User: I have a 94-residue minibinder designed against a phosphoribulokinase/uridine kinase domain-containing protein from Actinomycetota.

Target sequence: MNLTEALTDLFSSPGPHVLAIDGPAGGGKSTLAKDLFLYFSTTREVNLLGLDDIYEGWDNALGYQLTKDLERIVQAHLGQNALSIDIYNWITSSFSEVREIKPKEILIVEGVGSAQEIIRVHKAITIWMDIDPQLGMERVLDRDGHHIAEQMKAWQVLQSQHFAQSGARENADFVITAG

Starting design: SLTVQPPEDEDDEGILIIREGGGDDGGDDDDAREQRLILYWLRYMKRKGRPADALIKMVRKAIREIDELRARGKDTPELRAVRAELLALLAELQ

Predicted structure:
Amino acid sequence: MNLTEALTDLFSSPGPHVLAIDGPAGGGKSTLAKDLFLYFSTTREVNLLGLDDIYEGWDNALGYQLTKDLERIVQAHLGQNALSIDIYNWITSSFSEVREIKPKEILIVEGVGSAQEIIRVHKAITIWMDIDPQLGMERVLDRDGHHIAEQMKAWQVLQSQHFAQSGARENADFVITAG
Amino acid sequence: SLTVQPPEDEDDEGILIIREGGGDDGGDDDDAREQRLILYWLRYMKRKGRPADALIKMVRKAIREIDELRARGKDTPELRAVRAELLALLAELQ
Repeated sequence: MNLTEALTDLFSSPGPHVLAIDGPAGGGKSTLAKDLFLYFSTTREVNLLGLDDIYEGWDNALGYQLTKDLERIVQAHLGQNALSIDIYNWITSSFSEVREIKPKEILIVEGVGSAQEIIRVHKAITIWMDIDPQLGMERVLDRDGHHIAEQMKAWQVLQSQHFAQSGARENADFVITAG
Repeated sequence: SLTVQPPEDEDDEGILIIREGGGDDGGDDDDAREQRLILYWLRYMKRKGRPADALIKMVRKAIREIDELRARGKDTPELRAVRAELLALLAELQ
């Protein structure tokens, strides 16, 4: 039995469903989320949300505003209501676009902070991408350029503090390691 | 594809660890260990209150996987023990 088989069985219950993919930066959360989005979209209605779209920059990403926005998004999904969200533009360092999310059967949310307790109490299925934080940072710098090295050092501190209290790893339904 | 891997250890109630990557590297002892970890994960999912209809499907798939291993000549006392525990879990869910 593999991950997609287990998720297929879990999603066979009446929806709507939430899938949250959390873990250290550089662990492959976005890739897994896209792969699962493509896989399930062949037969199901699926929304995909990356938290990079709603973080308020480097310093404010993992605070109360993220938790509030995630709760708003999950509540709209569970209530099957449309929701408009502001999208952060990392080039301009500002919110410059609004996106309407129409309710669908499955909502996939990926990013650091996606599997915090307020999300888990809504019966979300959660995945933890278990990568060594140093390896994760190296992957991000190789992908995005070494000019963000200082921001990534600060980010590692913020994500470590967040994970120490979020319970996302300890309460995950699935833990995935890079081989 | 992703495959089931043993947890890093010290807690029989641990979270299922799935490693990215294919390949069957194991012998008969690895098969029984893998099926026992699936059993522990299914019990964990039941304790978390995941829907019984989903868990029944997964338990039946796990039993079928053991029966396929046994049909290929990998019929061990350890696989039979895990199969018996899966049948007991199936009865609890129904």

How does it sit?

Model: The binder's L16, I18 and E20 pair backbone to backbone with the target strand at V175 and T177. Binder helix 1 and the following loop surround target D173 with W41, M45, K48 and R50, while helix 2 lies along the target's N-terminal helix. These structures are models, and every binding outcome is predicted from them rather than measured. Each step is compared with the reference, the best design so far.

User: What does K to Q at position 57 do?

Model: Predicted binding is weaker, so the start remains the reference. This helix 2 residue keeps its hydrogen bond to target S12, and binder W41 gains contact with target A6. The contacts don't explain the drop, though losing a positive charge near target D9 might.

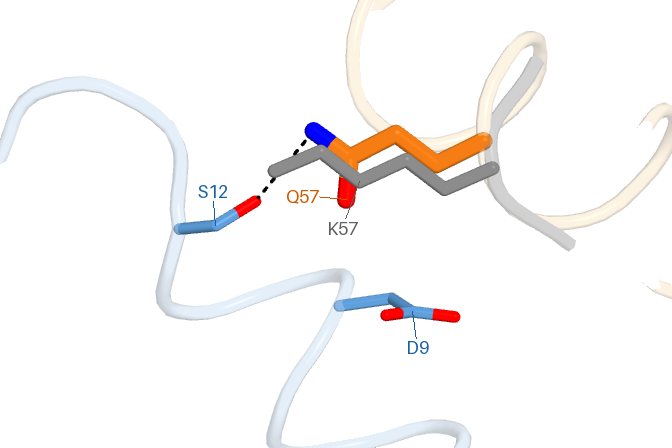
K to Q at position 57, with the old side chain gray, the new one orange, and target D9 and S12 blue. Throughout, dashed lines are the polar contacts of just the one model drawn; the text counts only contacts that most of the models share.

User: And A to Y at position 54?

Model: Computed binding goes down sharply. The alanine, in helix 2, rests against target L10, and the variant cannot be placed reliably. An aromatic ring probably needs more room than the helices leave.

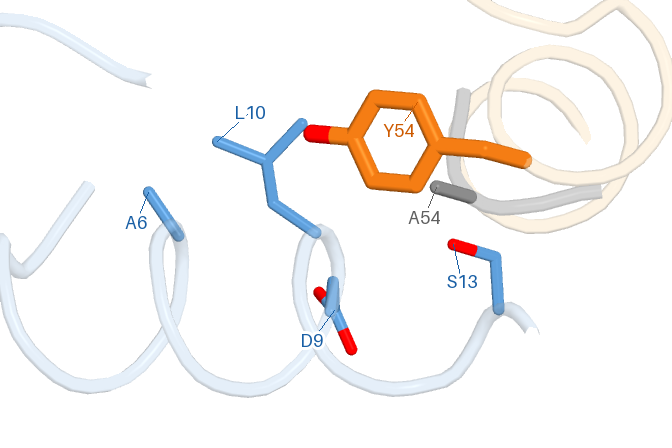
A to Y at position 54, with target A6, D9, L10 and S13.

User: What about P to K at position 51?

Model: Predicted binding is much weaker. The loop proline touches target S13, and with lysine the binding arrangement is uncertain. Proline's rigidity may shape the turn into helix 2.

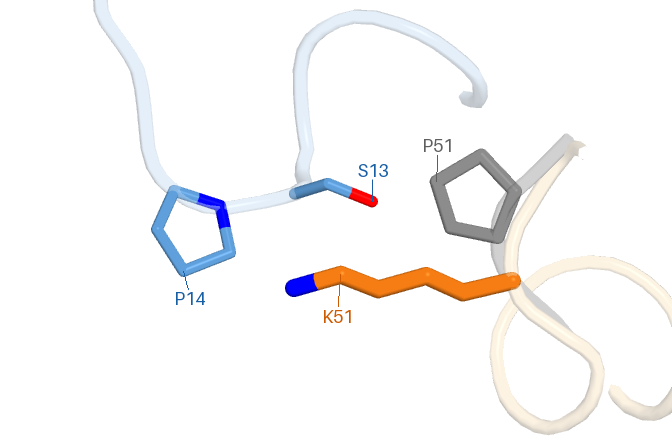
P to K at position 51, overlaid on the reference pose, with target S13 and P14.

User: W to M at position 41?

Model: This substitution sends computed binding far down. The tryptophan lies against target M1 and F174 and hydrogen-bonds to the backbone of D173. The variant has no dependable pose, plausibly because methionine lacks both the broad ring and its NH donor.

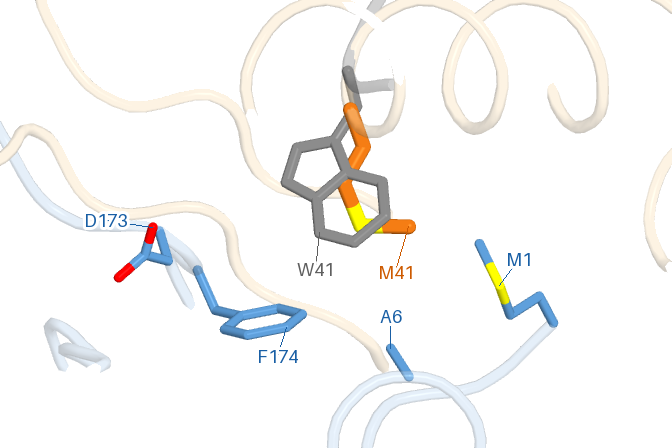
W to M at position 41, overlaid on the reference pose, with target M1, A6, D173 and F174.

User: Suppose W to I at position 41 comes with R to W at position 50?

Model: Predicted binding is far weaker, with no trustworthy model of the complex. Besides removing the ring at 41, this step removes an arginine that forms a salt bridge with target D173, touches I125 and hydrogen-bonds to the backbones of K123 and A124. The two effects cannot be separated.

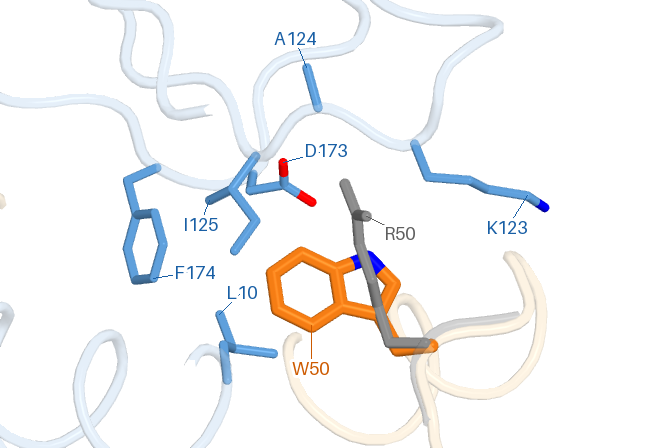
R to W at position 50, overlaid on the reference pose, with target K123, A124, I125 and D173.

User: How about L to V at position 2 with V to I at position 4?

Model: Computed binding is about level, so neither is kept. In the binder's first strand, position 2 trades packing against target L3 for a glancing contact with V175, and position 4 loses its faint touch on target M1. These contacts seem to contribute little.

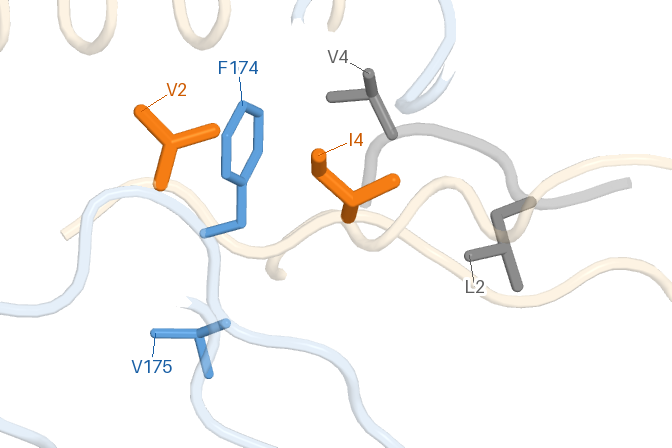
L to V at position 2 and V to I at position 4, with the reference overlaid on the new pose, beside target F174 and V175.

User: What does K to R at position 61 do?

Model: Predicted binding is stronger, and this variant becomes the reference. The lysine in helix 2 forms a salt bridge with target D9. Arginine keeps it, adds one with E5 and lies against M1 and E5, probably because its broad guanidinium group can span both acids. Elsewhere, binder E20 gains a backbone hydrogen bond with target G179, and binder K57 settles against target D9 and S12.

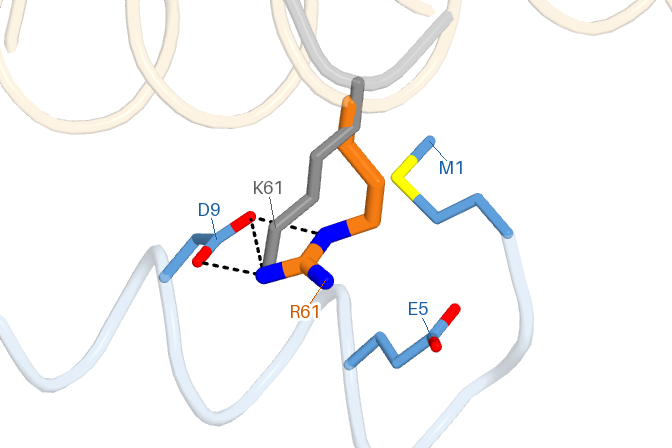
K to R at position 61, with target M1, E5 and D9.

User: And I to L at position 18?

Model: Computed binding holds roughly steady, and the reference keeps isoleucine. Leucine preserves the strand pairing and the contact with target L3, shifts from F174 to I176 and adds a hydrogen bond to T177. Binder E20 and D53 lose their bonds to target G179 and S13, respectively, perhaps offsetting that.

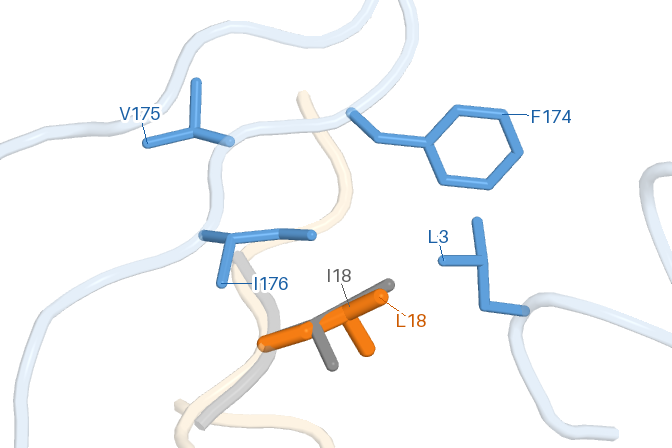
I to L at position 18, with target L3, F174, V175 and I176.

User: K to Q at position 48?

Model: Predicted binding becomes much weaker. The lysine pairs with target D173 and hydrogen-bonds to the backbone of N171. The variant finds no clear placement, suggesting that a neutral amide cannot replace the charge.

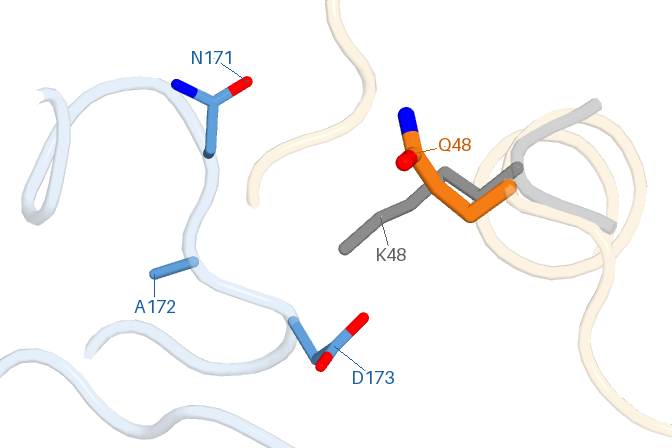
K to Q at position 48, with target N171, A172 and D173.

User: What about L to I at position 2?

Model: Predicted binding is essentially unchanged, and leucine stays. Isoleucine gives up the contact with target L3 without a lasting replacement, again suggesting a peripheral position.

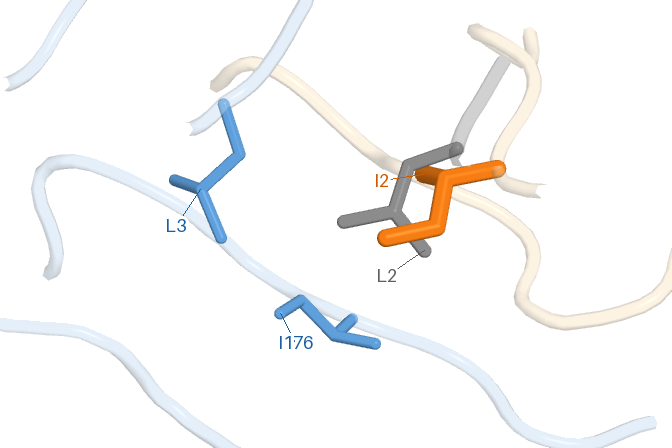
L to I at position 2, with target L3 and I176.

User: A to D at position 54?

Model: Computed binding goes down steeply, leaving the pose unresolved. Where alanine meets the hydrophobic target L10, aspartate would probably bury a charge, with the acidic target D9 nearby.

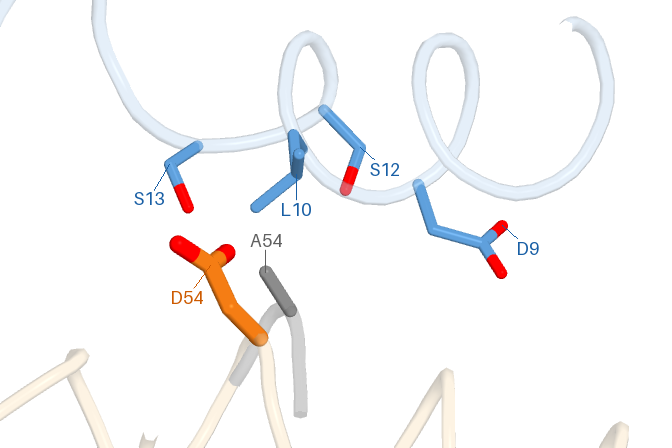
A to D at position 54, overlaid on the reference pose, with target D9, L10, S12 and S13.

User: How do L to R at position 16 and R to N at position 50 fare together?

Model: They make predicted binding far weaker, and the new contacts cannot be read reliably. In the reference, binder L16 touches target F174 and pairs with V175. Arginine may suit that nonpolar spot poorly, and asparagine cannot reproduce the salt bridge from position 50 to target D173. Either substitution could be responsible.

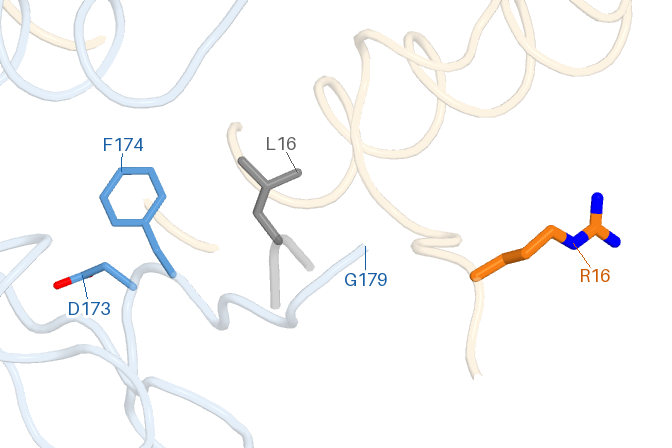
L to R at position 16, overlaid on the reference pose, with target D173, F174 and G179.

User: And K to Q at position 48 with A to L at position 54?

Model: Computed binding goes down heavily, with no settled pose. The glutamine, which cannot form the salt bridge to target D173, already causes a large loss alone. Leucine might crowd target L10, but this step cannot show that.

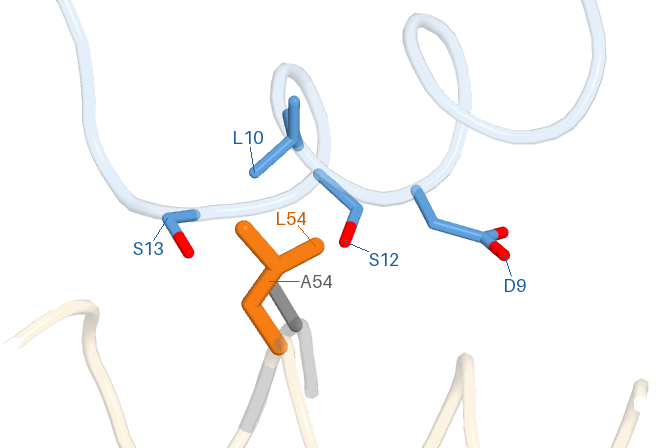
A to L at position 54, overlaid on the reference pose, with target D9, L10, S12 and S13.

User: K to Y at position 57?

Model: Predicted binding is much weaker, and the binder's placement becomes doubtful. The lysine lies along target D9 and S12, hydrogen-bonding to the serine. Tyrosine removes the charge, as glutamine does, and its stiff ring may also fit badly.

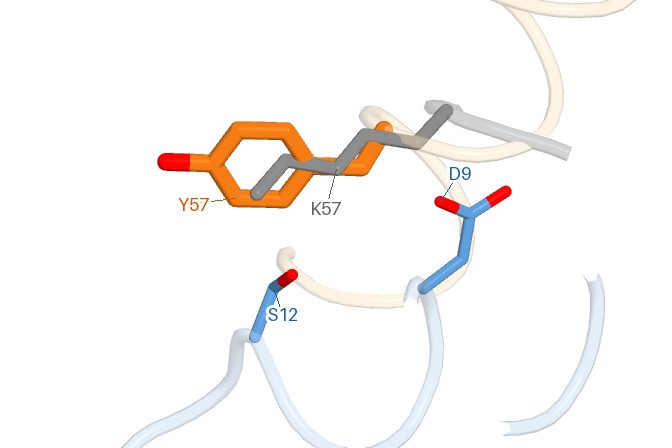
K to Y at position 57, with target D9 and S12.

User: How about W to N at position 41 with M to Y at position 45?

Model: Computed binding goes far down, with no reliable pose. In helix 1, asparagine is probably too small to cover target M1 and F174 as tryptophan does, while tyrosine may not fit where the flexible methionine meets target L10 and D173. Their separate contributions are unknown.

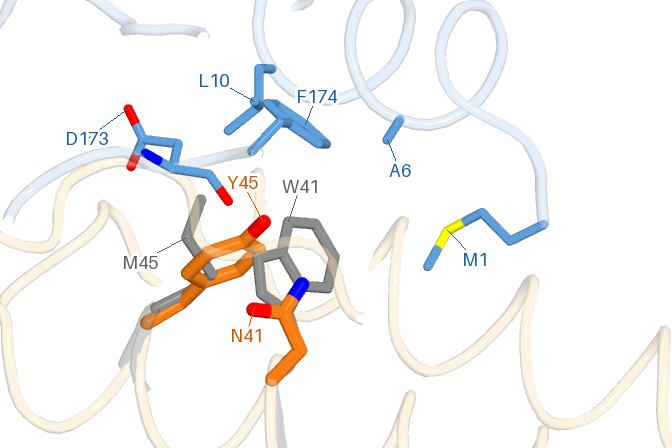
W to N at position 41 and M to Y at position 45, overlaid on the reference pose, with target M1, L10, D173 and F174.

User: What about R to Y at position 19 with D to K at position 53?

Model: Computed binding goes down, so the reference stands. Binder R19, in strand 2, only grazes the target's C-terminal end, whereas tyrosine contacts target N2. In helix 2, lysine loses the aspartate's hydrogen bond to target S13. Backbone bonds from binder L16 to target V175 and binder I18 to target T177 also disappear, as does binder I15's contact with V175. Frayed strand pairing may explain the loss, but neither substitution is isolated.

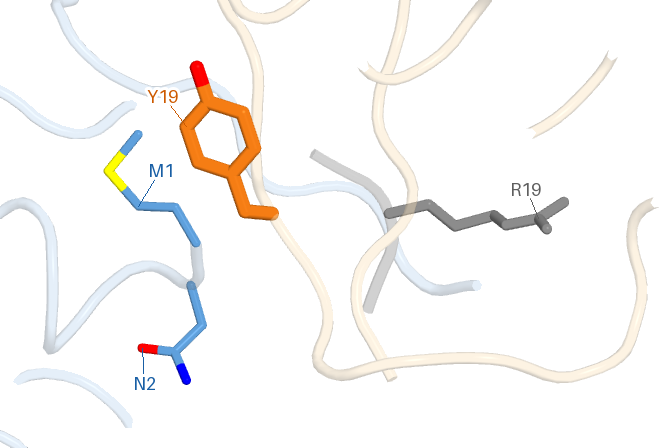
R to Y at position 19, with the reference overlaid on the new pose, beside target M1 and N2.

User: And I to L at position 18 with K to R at position 57?

Model: Predicted binding is stronger, and both substitutions enter the reference. Leucine again shifts from target F174 to I176. Arginine still lies along target D9 and S12, but trades the hydrogen bond to S12 for bonds to S13 and the backbone of D9. Since the leucine alone changes little, the gain probably comes from the arginine, by itself or in combination.

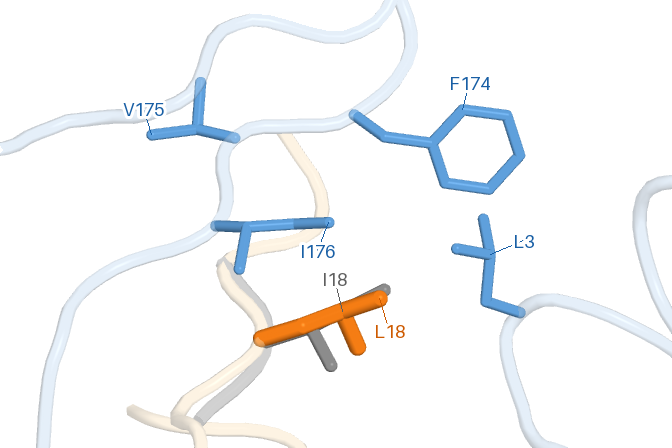
I to L at position 18, with target L3, F174, V175 and I176.

User: Which design is best overall?

Model: It is this one, which differs from the start by L18, R57 and R61. Its predicted binding is far stronger than the start's, and its interface is modeled with confidence.

Final design: SLTVQPPEDEDDEGILILREGGGDDGGDDDDAREQRLILYWLRYMKRKGRPADALIRMVRRAIREIDELRARGKDTPELRAVRAELLALLAELQ

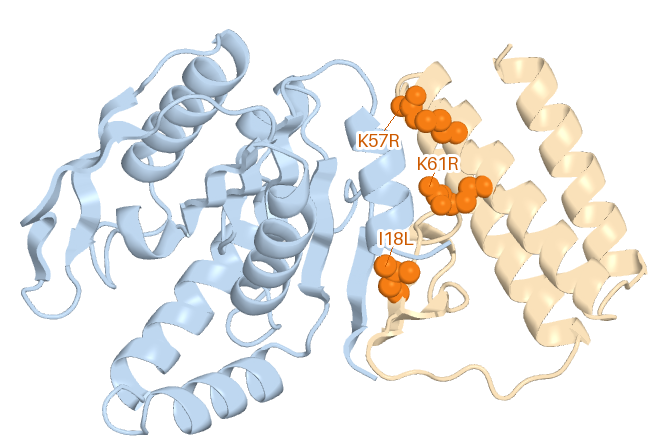
The final complex, with the target pale blue, the binder pale orange and the side chains that differ from the start as orange spheres.

User: What does this target want from a binder?

Model: The predictions favor backbone pairing from binder positions 16, 18 and 20 to target V175 and T177, with nonpolar side chains at 16 and 18. They favor tryptophan at 41 against target M1 and F174, proline at 51, and a small nonpolar residue at 54 beside target L10, which binder M45 and M58 also cover. Positive side chains meet the target's acids: binder K48 and R50 at target D173, and arginines at 57 and 61 along the helix bearing target E5 and D9. The support for 16, 45 and 50 comes only from contacts and paired substitutions, and for 58 from contacts alone.

Similar aliphatic residues are tolerated at 2, 4 and 18. The predictions argue against bulk or negative charge at 54, removing the ring at 41, and neutral replacements at 48 or 57.